Side-chain changes in a nanobody modelled against ribonuclease HI

Ribonuclease HI is an enzyme that cleaves the RNA strand of RNA-DNA hybrids. The site considered here combines a helical surface bearing arginines with an adjacent stretch of loop and strand that presents acidic side chains and a tryptophan. All structures and binding effects below come from computation and are not experimental findings.

Target sequence: MPVVECDIQTARAALADAGASFSDGNSEHELWHADLGDAHAVAYADKLVVQGGSPTDITAVVQPDRGGRVHAYFDGASRGNPGPAAVGWVLVSGDGGIVAEGGDTIGRATNNQAEYDALIAALEAAADFGFDDIELRGDSQLVEKQLTGAWDTNDPDLRRKRVRARELLTGFDDWSITHVPRATNERADALANEALDDA

Starting nanobody sequence: QVQLVESGGGLVQAGGSLRLSCAASGSLRNFFIVGWYRQAPGKQREVVATSLSRRYTDYADSVKGRFTISRDNDKNTVDLQMNNLKPEDTADYYCRAGKDTDPDDEGAYWGQGTQVTVSS

Residues are numbered sequentially along each chain, without an antibody scheme. In the starting model, R29 of the binder's CDR1 pairs with target D173, and F32 rests against target R166 and W175. In CDR2, L52, S53 and Y56 gather around W175, while R55 pairs with target E135 and D174. In CDR3, D100, T101 and D102 face the target's R159, R162 and R166. Each step alters the binder and is compared with the working design, the best so far.

The change S53->T is predicted to be tolerated, without a gain, and is not kept. Either CDR2 side chain lies against target W175, suggesting room for an extra methyl group, although binder R55 loses its hydrogen bond to target S176.

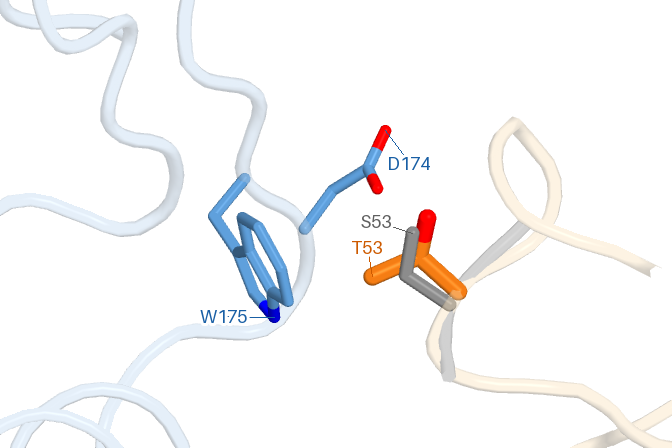
S53->T beside target D174 and W175, with the old side chain in gray, the new one in orange and target residues in blue. Only one of the repeated predictions is pictured each time, with dashes for its possible hydrogen bonds; the text follows the consensus of the predictions, so the two can differ.

With I33->V/A108->S, the modelled interface improves, and this variant becomes the working design. Neither position, in CDR1 and CDR3 respectively, touches the target steadily, so the effect is presumably indirect and cannot be assigned to either. Binder S53 gains a hydrogen bond to the backbone of target W175, and R54 engages target D174, while T101 and D102 lose contacts with target R166 and R159.

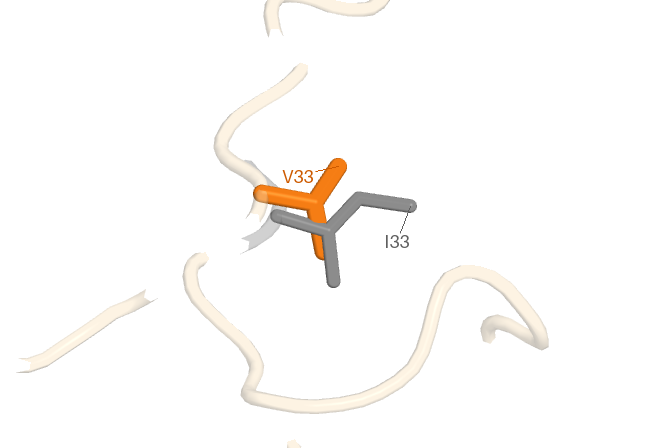
I33->V, with no target residue close enough to be drawn.

Predicted affinity is lower for R29->Y/L52->M, which is discarded. Tyrosine only grazes the target and cannot replace the arginine's salt bridge to D173. Methionine still lies against target T148 but meets W175 through a backbone hydrogen bond instead of packing. Binder R55 also loses target E135, leaving several possible causes.

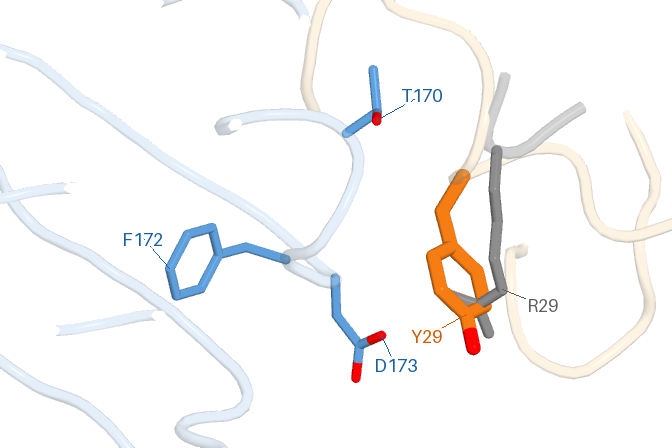
R29->Y near target T170, F172 and D173.

D58->N makes no appreciable difference to the calculation, and the working design stands. Neither residue at this CDR2 position makes steady contact with the target, which probably explains why removing the charge matters little.

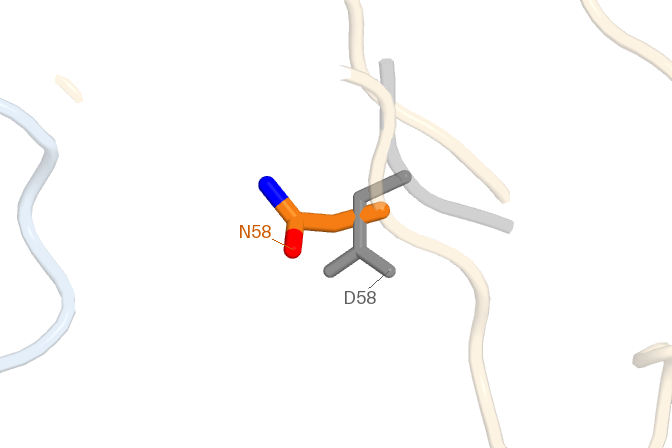
D58->N, with no target residue near enough to appear.

Y56->V is predicted to stabilize the complex greatly and is carried forward. Valine keeps the packing against target W175 and S176 but gives up the tyrosine's contact with T148 and its hydrogen bond to the I177 backbone. These losses do not explain the gain; a compact side chain may simply let CDR2 sit more comfortably against the strand.

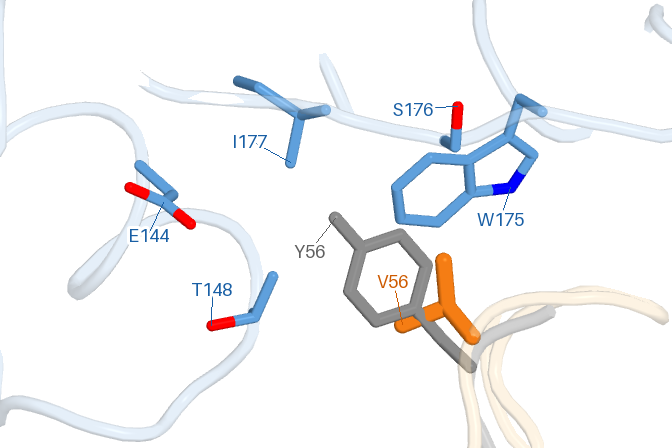
Y56->V among target T148, W175, S176 and I177.

The calculation strongly disfavors V56->R/E106->D, and the pair is dropped. No reliable binding arrangement emerges. A long, charged arginine may suit the surface of target W175 and S176 poorly, but a contribution from CDR3 position 106 cannot be excluded, even though it had no steady target contact.

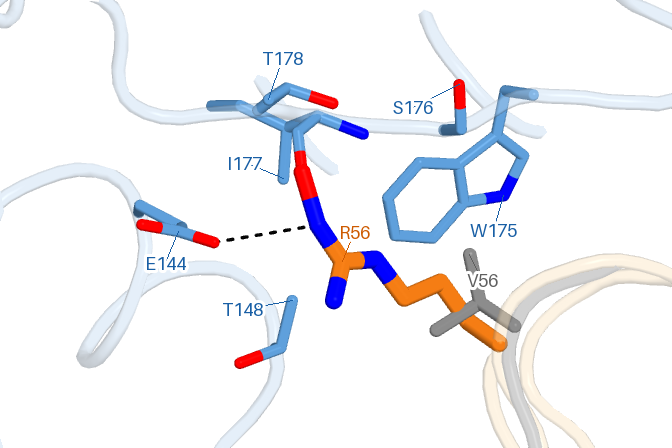
V56->R near target E144, W175 and S176.

S53->V/T101->R is predicted to be severely damaging and is not kept. The model cannot place this variant with confidence. Valine lacks the hydroxyl of a serine that hydrogen-bonds to target D174 and the W175 backbone, while arginine puts positive charge near target R166, which T101 only brushed. Either could be responsible.

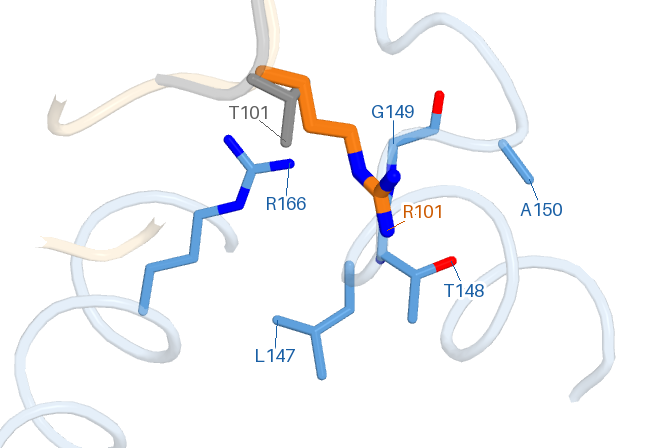
T101->R, laid onto the earlier design's pose, near target T148, G149 and R166.

F31->H/D100->H is predicted to destabilize the complex greatly and is rejected. Its position on the target becomes uncertain. F31 only skimmed target T170, whereas D100 formed a salt bridge with target R162 that histidine cannot reproduce. That loss is a plausible cause, though the changes are not separated.

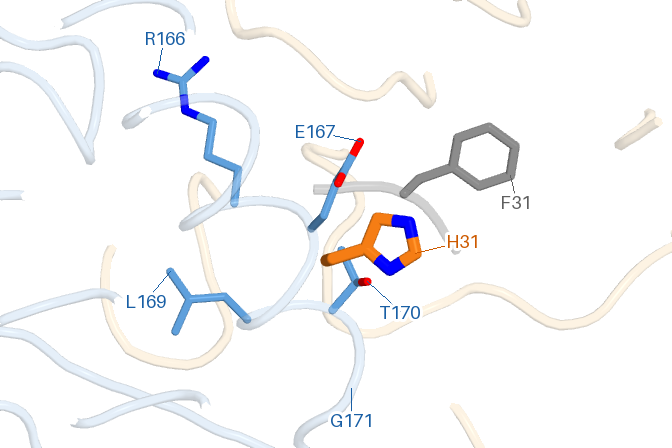
F31->H, laid onto the earlier design's pose, near target R166, L169 and T170.

For V56->Y/K99->Y, predicted affinity is much lower, so the working design is unchanged. Y56 regains its contacts with target T148 and I177, but binder R55 loses packing and a backbone hydrogen bond at target D174. CDR3 position 99 scarcely reaches target R166 with either side chain. Given the earlier gain from valine alone, restoring tyrosine probably accounts for much of the decline.

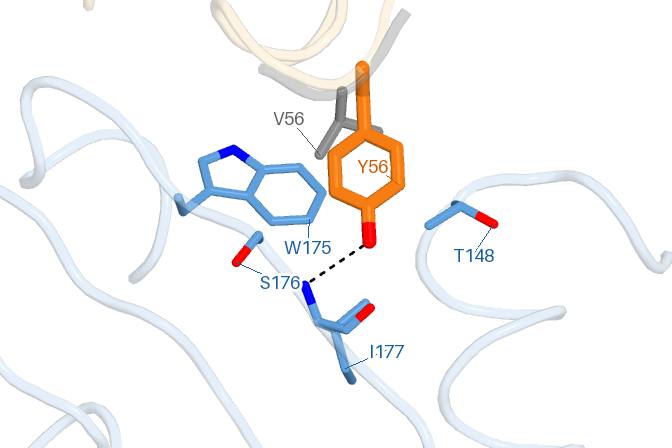
V56->Y against target T148, W175, S176 and I177.

N30->Q/F31->L is predicted to be advantageous and enters the working design. Glutamine, like asparagine, only brushes target T170, and leucine loses the phenylalanine's marginal contact there. Elsewhere, binder R54 gains a salt bridge to target D174 and R55 one to target D133, while L52 loses a backbone hydrogen bond to W175. The CDR1 changes may act by repositioning CDR2, though neither can be credited alone.

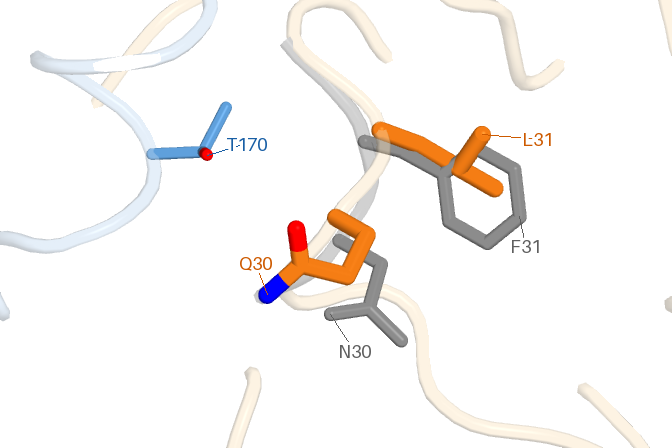
N30->Q/F31->L near target T170.

The modelled interface deteriorates with R55->H, and arginine is retained. Arginine forms salt bridges with target D133, E135 and D174 and leans on W175, despite the like charge of target R69 nearby. The shorter, largely neutral histidine only hydrogen-bonds to and lies against D174. This acidic patch appears to need both reach and positive charge.

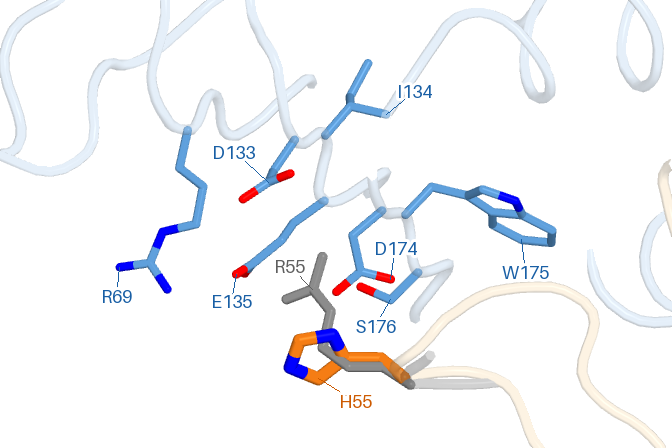
R55->H facing target R69, D133, E135, D174 and W175.

R29->Y/R54->K is disfavored by the calculation and set aside. Tyrosine settles against target T170 and G171, forfeiting the salt bridge to D173. Lysine keeps the packing and backbone hydrogen bond at target D174 but not the salt bridge, so preserving charge does not ensure the same pairing. Either loss could matter.

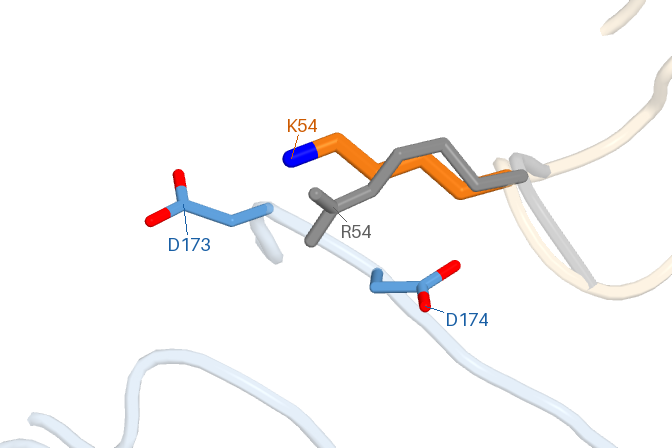
R54->K beside target D173 and D174.

S53->W/D100->E is predicted to destabilize the complex severely and is discarded. No dependable model of the complex results. Tryptophan is probably too bulky for the serine's place against target D174 and W175, while the longer glutamate may misalign the salt bridge to target R162. Their contributions remain unresolved.

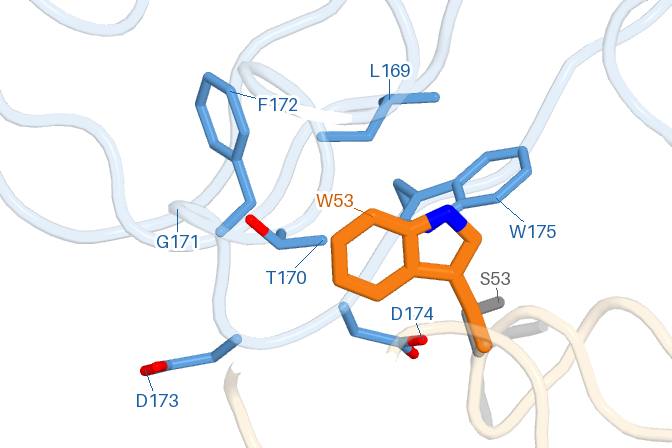
S53->W, laid onto the earlier design's pose, near target D173, D174 and W175.

Predicted affinity falls sharply with R55->G, which is not adopted. The model no longer settles on a binding position. Glycine removes the whole side chain that spanned target D133, E135 and D174, and may also loosen CDR2. Faring worse than histidine, it supports an anchoring role for the arginine.

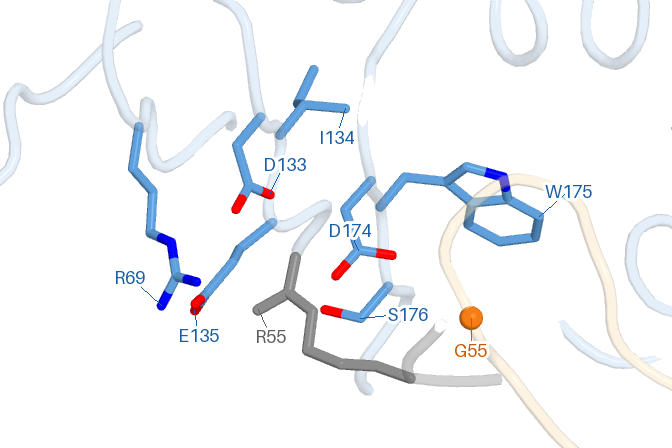
R55->G, laid onto the earlier design's pose, opposite target D133, E135 and D174.

The calculation strongly disfavors T101->E, so threonine stays. Glutamate trades packing on target G149 for a salt bridge with target R166, and some contacts form elsewhere. However, binder D100 loses its salt bridge to R162, and R55 loses its bridge to D133 and its packing on E135. The new charge pair seems to come at the expense of more valuable ones.

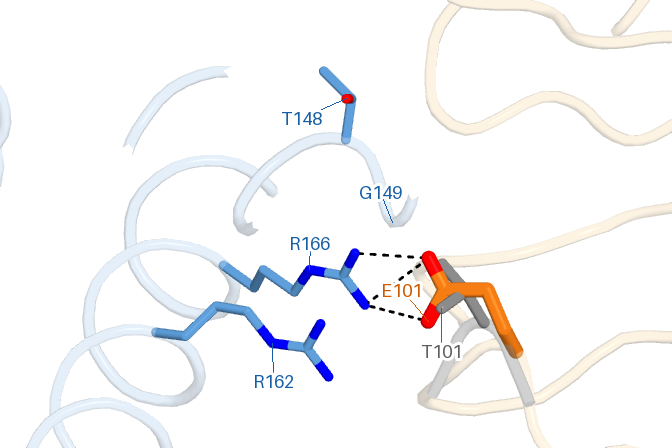
T101->E near target G149, R162 and R166.

L52->V/K99->T is predicted to be highly damaging and is left behind. The variant cannot be positioned reliably. Valine may be too short to fill the leucine's place between target T148 and W175. K99 had only a glancing contact with target R166, but its replacement could affect the shape of CDR3.

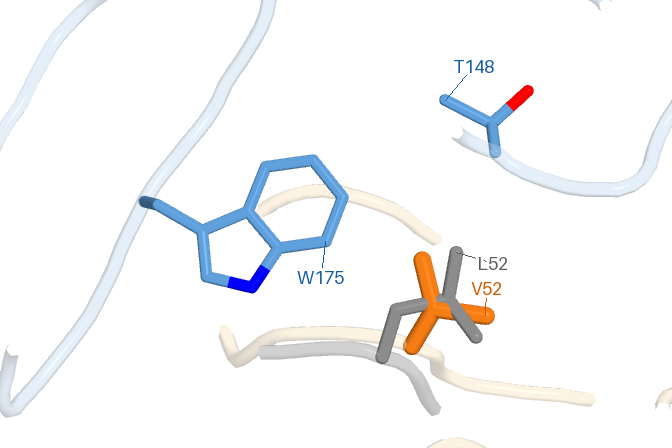
L52->V beside target T148 and W175.

With Q30->T/R55->H, the modelled interface deteriorates, and the working design is kept. Position 30 remains at the fringe of target T170, while histidine again holds only target D174 and loses the arginine's salt bridges. The resemblance to R55->H alone points to that change as the main cause.

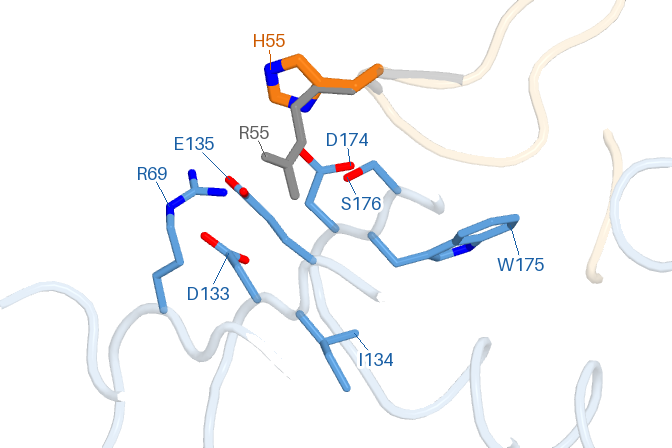
R55->H near target D133, E135 and D174.

The best design overall carries N30->Q/F31->L/I33->V/Y56->V/A108->S. Its interface is modelled with confidence, and its predicted affinity is far higher than that of the starting nanobody.

Final nanobody sequence: QVQLVESGGGLVQAGGSLRLSCAASGSLRQLFVVGWYRQAPGKQREVVATSLSRRVTDYADSVKGRFTISRDNDKNTVDLQMNNLKPEDTADYYCRAGKDTDPDDEGSYWGQGTQVTVSS

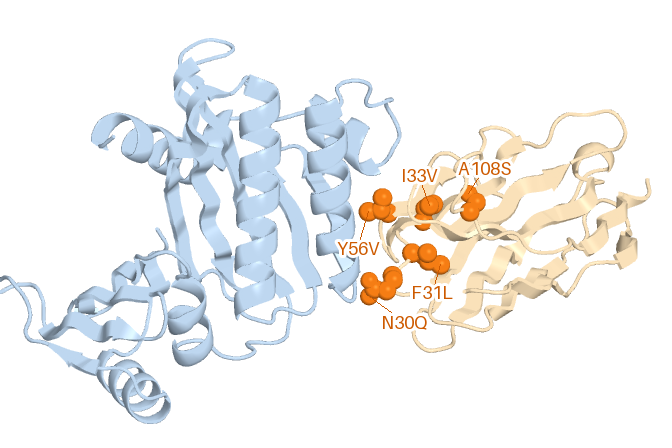
The final complex, with the target in pale blue, the binder in pale orange and side chains that differ from the start as orange spheres.

For this target, the predictions favor a binder that covers W175 and complements the charges on either side. Around that tryptophan, the preferred arrangement has F32 and L52 for hydrophobic packing, a small hydroxyl-bearing residue at position 53 and a compact valine at position 56. Arginine at binder position 55 serves the acidic patch of D133, E135 and D174. R29 and R54 pair with target D173 and D174, and D100 with target R162, although the evidence for these binder residues, as for L52 and the need for a hydroxyl at 53, comes from combined changes, and F32 was never varied.

The calculations argue against shortening or neutralizing R55, placing large side chains at position 56, or introducing glutamate at 101, where threonine rests on target G149. They also suggest that an added hydrogen bond or salt bridge can cost more than it brings, and that residues with little or no target contact can help, apparently by adjusting how CDR2 meets the strand.